A minibinder against a Bacteroidales tubulin/FtsZ GTPase domain-containing protein

The target is a tubulin/FtsZ GTPase domain-containing protein from Bacteroidales.

Target sequence: MSKTMILAIGGAGCNMAETIMYVANAHWVKEAAYLFADSDMERLSKLRKKGFETLSLQCESDLFPTEKLRGVEKLYILAGLGGMTGGKFAEIAAKSAKSDGVGNVALIVTLPFVFEGSGKSAKATEALKSLSDLPVKVLNNEELTERYPDINFINAFEYSDKEALSAIESGLL

Starting binder, the first reference: SRVITPDMPKEQRRALRELLKDKTRRLFAALDAFNAEYADDDGTGENGALIRRTRKTIAKFMARSPKELARRKANGELDDDD

Structure prediction before any mutation:
Amino acid sequence: MSKTMILAIGGAGCNMAETIMYVANAHWVKEAAYLFADSDMERLSKLRKKGFETLSLQCESDLFPTEKLRGVEKLYILAGLGGMTGGKFAEIAAKSAKSDGVGNVALIVTLPFVFEGSGKSAKATEALKSLSDLPVKVLNNEELTERYPDINFINAFEYSDKEALSAIESGLL
Amino acid sequence: SRVITPDMPKEQRRALRELLKDKTRRLFAALDAFNAEYADDDGTGENGALIRRTRKTIAKFMARSPKELARRKANGELDDDD
């Protein structure tokens, strides 16, 4: 049995990973190891109280500690590239994992809505370029507004979460 | 179909609702910040195309938001029966 981990980075990544944990249909997704990484100590404290494994990241550092990735054979990284933590650490975590011998790393990442600000969009675009050598599923939130005519503030993230789950459960990454 | 279903454990449904609320609060905060920064912009300047597209997207989201639907129902605009 291969050892699969879902690594969530930042608020958006952690929110998505917890959603997937609850709603996944495939046993191997439910049985994966989940690691929640963030710089927000209050969010991490709430996740720890739920019994989840966490990892504290410091935004002033480029270090991604890899001790908790030991023995992982397949790593899925979930991150919002428009976020401060997710945008910085998605690439760092992927490269650190590969450097430490994780042979199979894939990412599922979000690009922010345009109304979240041009700064967030530019940051996300730059972060995405840095991932060009890796298998990446890109969830472009702005494209959801074109794809789903009935989209609103309530259902937009249901569509996004379903697409993320489908990408993982397909096994094609 | 919906992410939250009635056959899920009660604790799980509660957690999913809170996760959705967290995402929604973030989007409304971004909307408020955009409106505060660009309230008086007429969309003809350096960032005009971006501003006009953003306003179009926001209008679409607001037309279908549960808050707007609740407001219309409270005002008698969406009666189920006559």

All structures and binding outcomes here are computed predictions, not laboratory measurements.

The first variant combines F61Y and R64Y in the binder's second helix. F61 nestles among target F113, F115, F153 and their neighbours, while the R64 backbone hydrogen-bonds to target N152. When both changes enter the reference, predicted binding weakens. The binder shifts, leaving Y61 against target I154 and Y64 without a lasting partner. The added hydroxyl at 61 may suit the nonpolar cluster poorly.

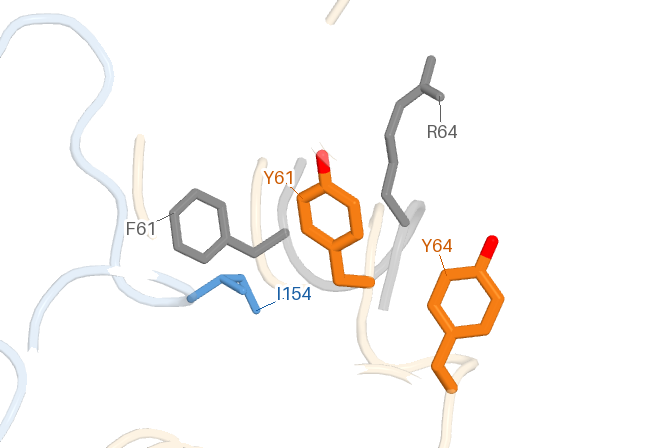
F61Y and R64Y near target I154, with the old binder laid onto the new pose (old side chains gray, new orange, target residues blue). These views use one predicted model apiece and draw its polar contacts as dashes; the description keeps to bonds found in a majority of the models.

S1W alters a loop residue that grazes target K162. K23Y, in the first helix, replaces a lysine that hydrogen-bonds to target N15, lies against F157 and forms a salt bridge with D161. Where these changes are made, computed affinity falls sharply. No reliable pose emerges, so crowding by the rigid ring at 23 is only a possible cause.

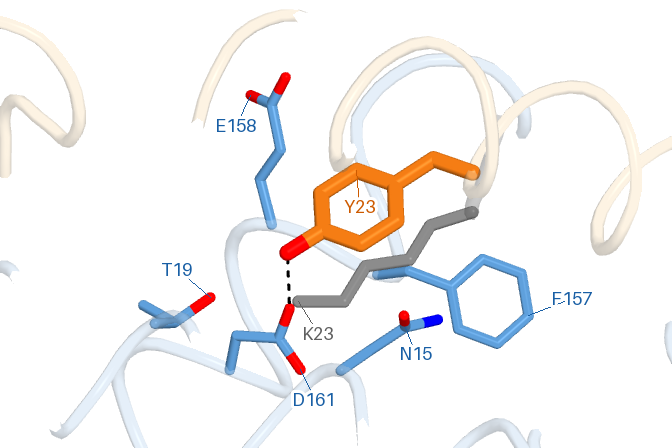
K23Y with target N15, T19, F157, E158 and D161.

K23R changes the same lysine, alongside R2D at a loop position skimming target K162. The predicted effect on binding is negligible. R23 keeps the salt bridge to target D161, as its charge would suggest, and D2 pairs with K162. Lost hydrogen bonds to target N15 may offset that gain. The reference stands.

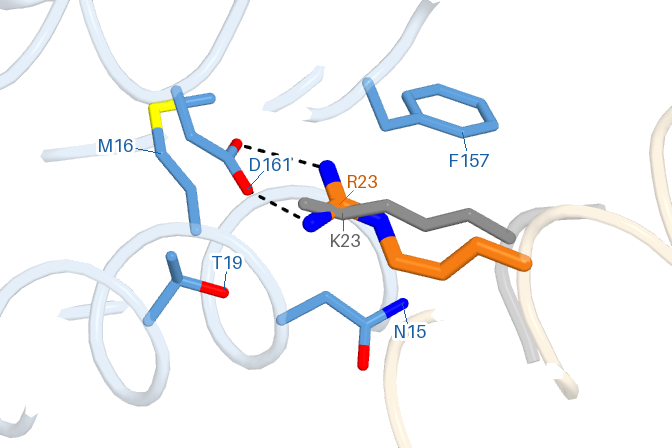
K23R with target N15, F157 and D161.

S1R accompanies L19N, which replaces a first-helix leucine lying against target N15, E18, T19 and Y22. Compared with the reference, modelled binding is far worse. The binder cannot be placed with confidence. Asparagine is polar and less favorable in helices, so it may undermine both packing and local structure.

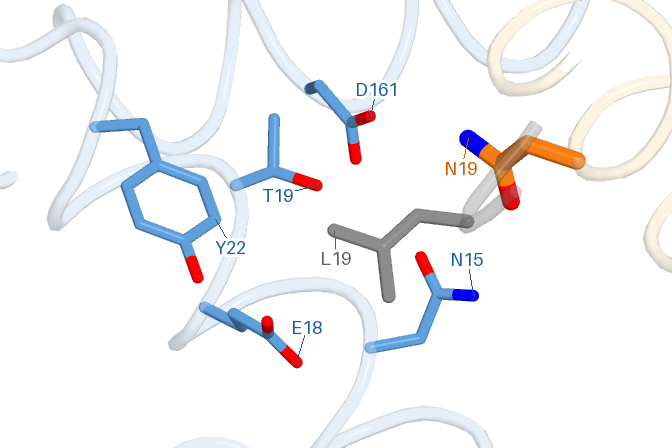
L19N laid onto the earlier pose, with target N15, E18, T19 and Y22.

R2I and R64N replace the arginines beside target K162 and N152, respectively. This variant should bind much more tightly than the reference. I2 rests against target E158, Y159 and K162, its backbone hydrogen-bonding to E158. N64 keeps the bond to target N152 and adds hydrogen bonds to the backbone of P149 and I151. Nonpolar packing on a helix and a short amide matched to exposed loop backbone could both contribute. Both changes pass into the new reference.

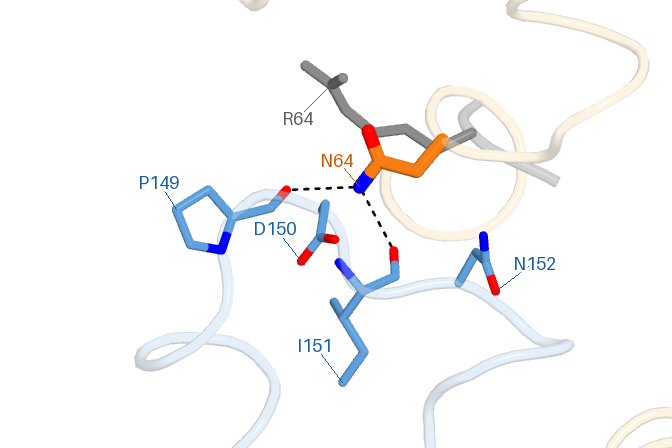
R64N with target P149, D150, I151 and N152.

V3H changes a loop valine touching target E158 and K162. K60W replaces a second-helix lysine that hydrogen-bonds to the target's T145 backbone and touches P149 and I151. In sum, the pair is predicted to be neutral, and it is not kept. H3 hydrogen-bonds to target E158 and D161, and W60 to the P149 backbone. Such bonds may merely repay the cost of displacing water.

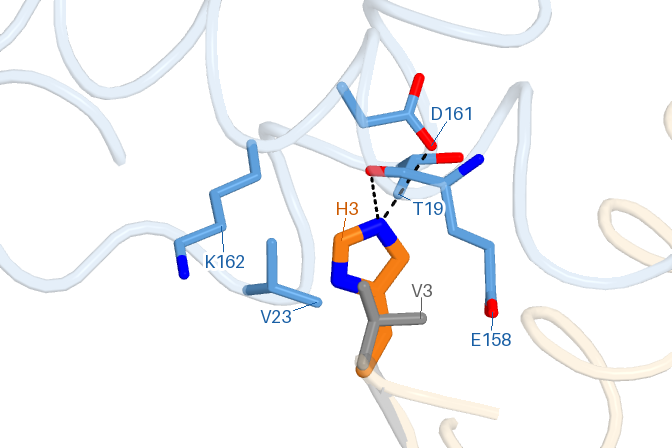
V3H with target T19, V23, E158, D161 and K162.

D22N alters a first-helix aspartate hydrogen-bonded to target N15, and N64E alters the amide bonded to target P149 and I151. With these changes in the reference, binding is predicted to weaken. N22 has no stable contact, and E64 only brushes the target loop. Glutamate cannot donate hydrogen bonds to backbone carbonyls, and target D150 may repel it.

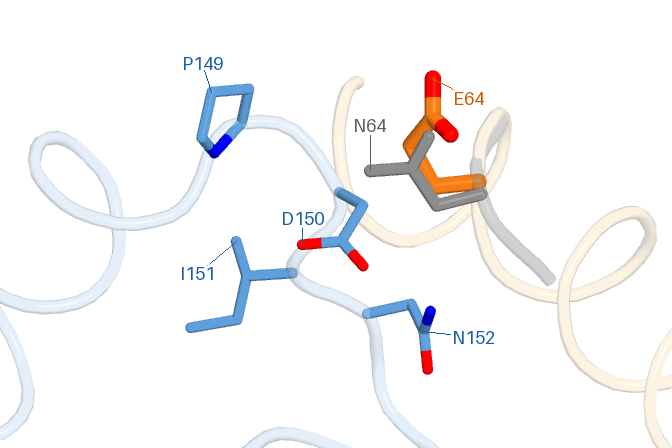
N64E with target P149, D150, I151 and N152.

V3D and K60Y revisit the valine beside target E158 and the lysine bonded to T145. Here expected affinity is preserved, and the reference stays. D3 disengages, while Y60 hydrogen-bonds to the target's P149 backbone. Both positions appear tolerant.

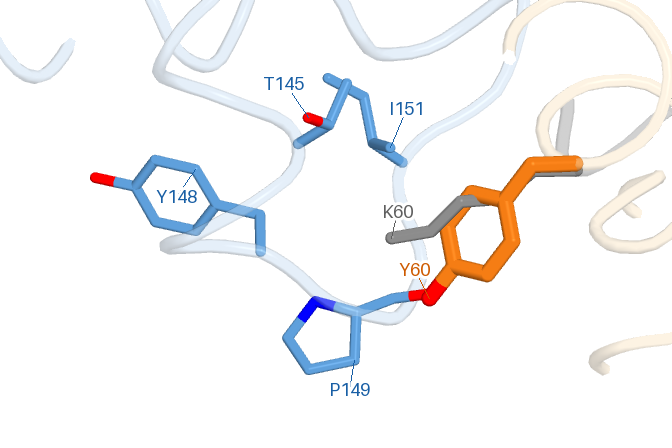
K60Y with target T145, Y148, P149 and I151.

Q12Y and A30M enlarge first-helix residues, the former touching target Y22 and the latter F115 and E116. The predicted direction for binding is downward. Both keep their partners and M30 also reaches target F157, but binder T57 loses target F115. The contacts offer no clear explanation, though methionine may crowd the site.

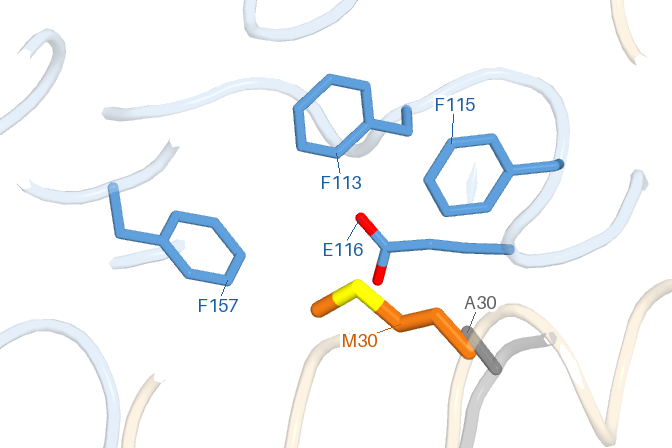
A30M with target F113, F115, E116 and F157.

S1E, V3L, D22L and F61R come together. In the reference, S1 and V3 contact target E158, D22 bonds to N15, and F61 occupies the target's phenylalanine cluster. Against that reference, computed binding is worse. The binder adopts a different pose, with E1 and L3 detached, L22 against target N15, E18 and T19, and R61 on I154. A charge is probably unwelcome in the cluster, although its effect is not isolated.

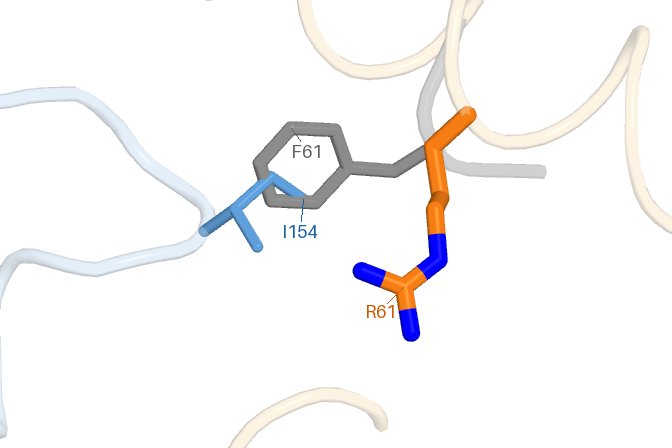
F61R near target I154, with the old binder laid onto the new pose.

L20I and L31A change first-helix leucines, the former touching target I154 and E158, the latter F153. The variant is expected to bind more tightly than the reference. I20 retains target E158, A31 meets F115 and F153, and binder T24 now touches F153 and I154 and hydrogen-bonds to the F153 backbone. Less bulk may let the helix settle closer. This variant becomes the reference.

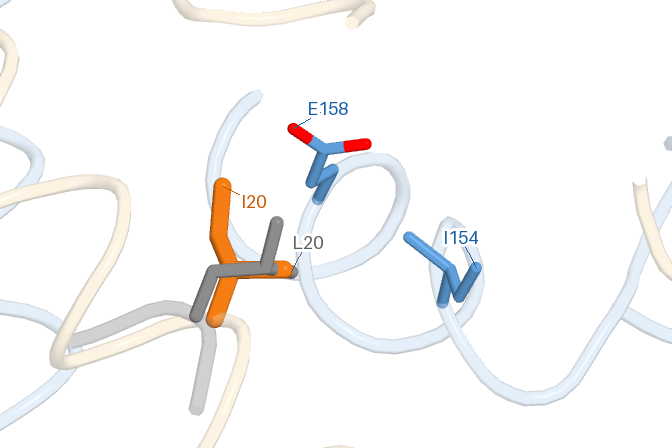
L20I with target I154 and E158.

Next come V3T, L27N, A49V and S65N. First-helix L27 sits among target F113, F115, E116, F153 and F157, and V3 touches E158 and K162. In the second helix, A49 has no regular partner and S65 grazes target N152. The prediction amounts to a large setback. N27 retains only target F153 and F157, and the other new residues make no lasting contact. A polar amide in the aromatic patch is the likeliest cause.

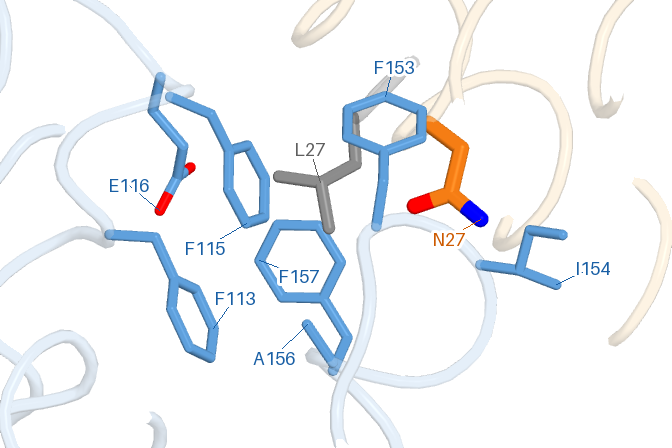
L27N with target F113, F115, E116, F153 and F157.

L19V shortens a leucine now touching only target E18, while N64Y replaces the amide bonded to the target's P149 and I151. When both are introduced, predicted binding is greatly weakened. No trustworthy pose is available to explain it. Valine's low helix propensity or tyrosine's bulk could be responsible.

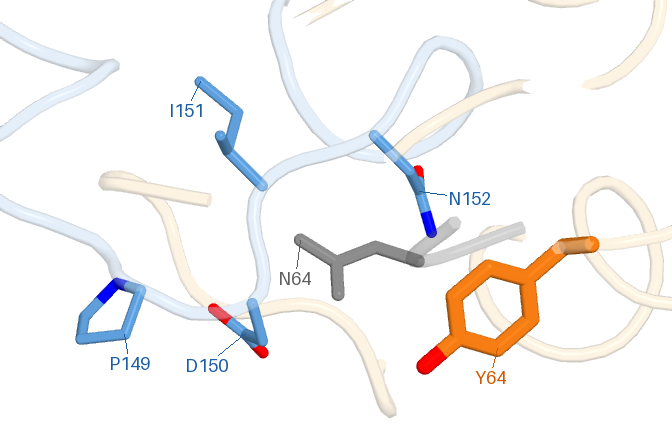
N64Y laid onto the earlier pose, with target P149, D150, I151 and N152.

I2M changes the residue lying on target E158, Y159 and K162, and K60T shortens the one bonded to T145. Where these are made, modelled affinity holds, and the reference is retained. M2 covers the same surface, suggesting that another nonpolar chain serves equally well. T60 loses the hydrogen bond at little apparent cost.

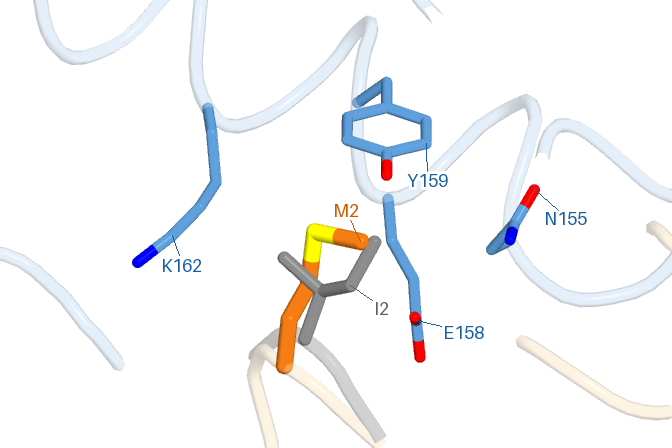
I2M with target N155, E158, Y159 and K162.

L16V, A30S and F34W in the first helix are joined by S65A. L16 touches target T19 and Y22, A30 touches F115 and E116, F34 meets F115, and S65 skims N152. Predicted binding moves upward. V16 keeps target Y22, S30 and W34 keep their partners, and A65 makes only glancing contact. Binder V3 gains target T19 and V23, and binder M8 gains Y22. The smaller V16 may let the loop approach, and tryptophan may cover F115 better, but the credit cannot be divided. All four changes enter the reference.

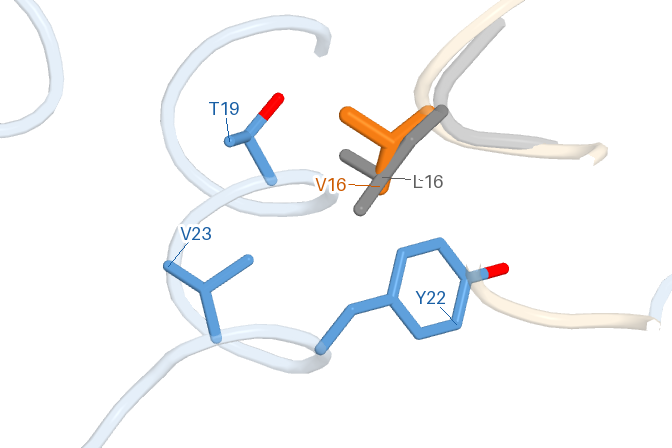
L16V with target T19, Y22 and V23.

L27P replaces the leucine in the target's aromatic patch, and A65L enlarges the alanine near target N152, F153 and I154. Relative to the reference, computed binding is far worse. L65 reaches target I154, but P27 holds only F115 and F157. Proline probably both underfills the patch and disturbs the helix.

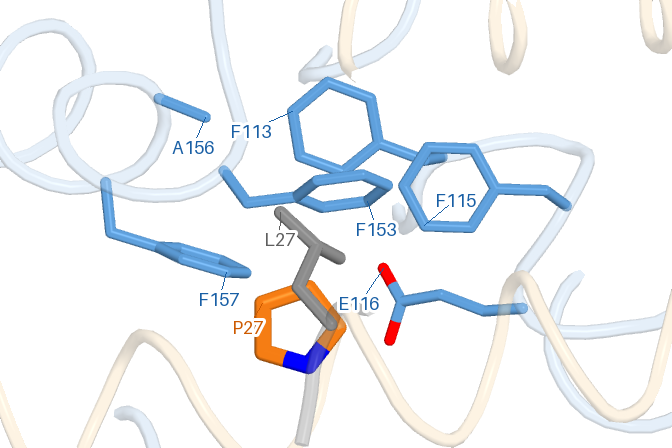
L27P with target F113, F115, E116, F153 and F157.

K60R changes the lysine bonded to target T145, and L69A trims a second-helix leucine resting on target I154. This variant should bind about as well as the reference, which stays. R60 hydrogen-bonds to the backbone of target T145 and Y148, while A69 scarcely reaches I154. These effects may be small or may cancel.

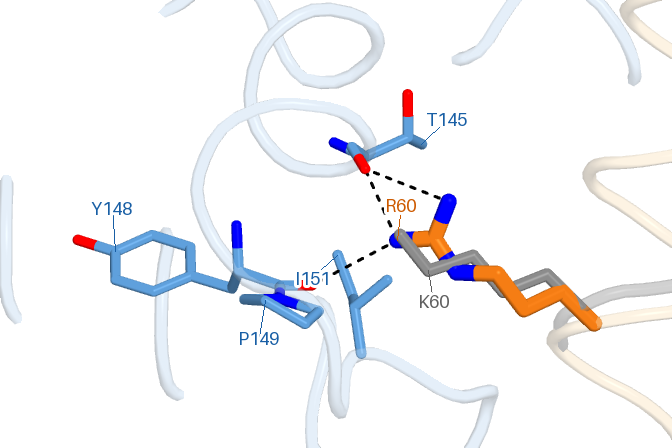
K60R with target T145, Y148, P149 and I151.

K23N replaces the lysine paired with target D161, and N64H the asparagine bonded to target P149 and I151. Overall the prediction is neutral, and neither change is kept. N23 gives up the salt bridge but hydrogen-bonds to target N15, as binder D22 now does. H64 simply rests on target N152. The lost bonds thus seem dispensable, perhaps because contacts around N15 compensate.

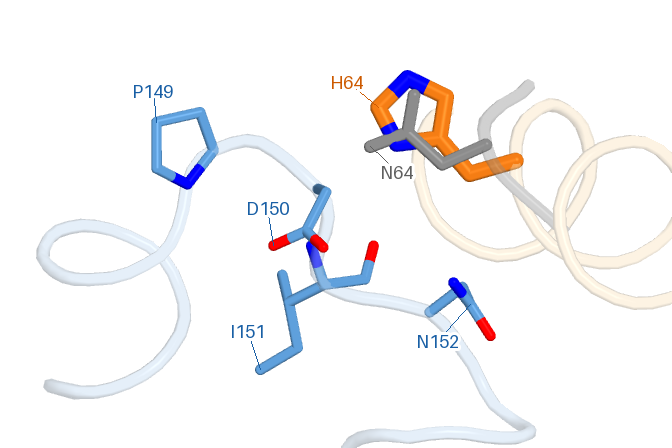
N64H with target P149, D150, I151 and N152.

The best-ranked design carries R2I, L16V, L20I, A30S, L31A, F34W, R64N and S65A. It has a confidently modelled interface and is predicted to bind far better than the start.

Its sequence: SIVITPDMPKEQRRAVRELIKDKTRRLFASADAWNAEYADDDGTGENGALIRRTRKTIAKFMANAPKELARRKANGELDDDD

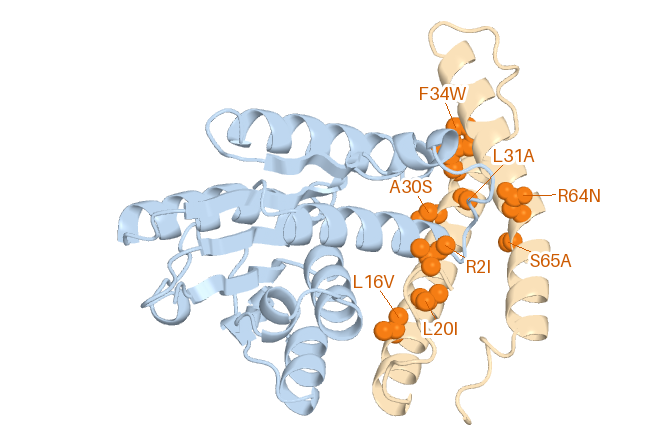
The whole final complex, with the target pale blue, the binder pale orange and side chains that differ from the start as orange spheres.

The predictions favor a nonpolar core in which binder L27 and F61 meet the target patch of F113, F115, F153 and F157. Variants with asparagine or proline at 27, or tyrosine or arginine at 61, all fare worse, though always in company with other changes. Around this core, the favored combination has small residues at binder positions 30 and 31, an aromatic at 34 and isoleucine at 20. Methionine at 30 is suspect.

Toward the edges, the predictions favor isoleucine or methionine at binder position 2 against target E158, Y159 and K162, valine at 16 beside target Y22, and leucine retained at 19. Position 64 suits asparagine against the target loop from P149 to N152 and tolerates histidine, whereas glutamate and tyrosine appear only in poorer variants. Position 23 accepts lysine, arginine or asparagine, with tyrosine best avoided. Binder positions 3 and 60 accommodate varied side chains, and extra hydrogen bonds there bring no evident gain in predicted binding.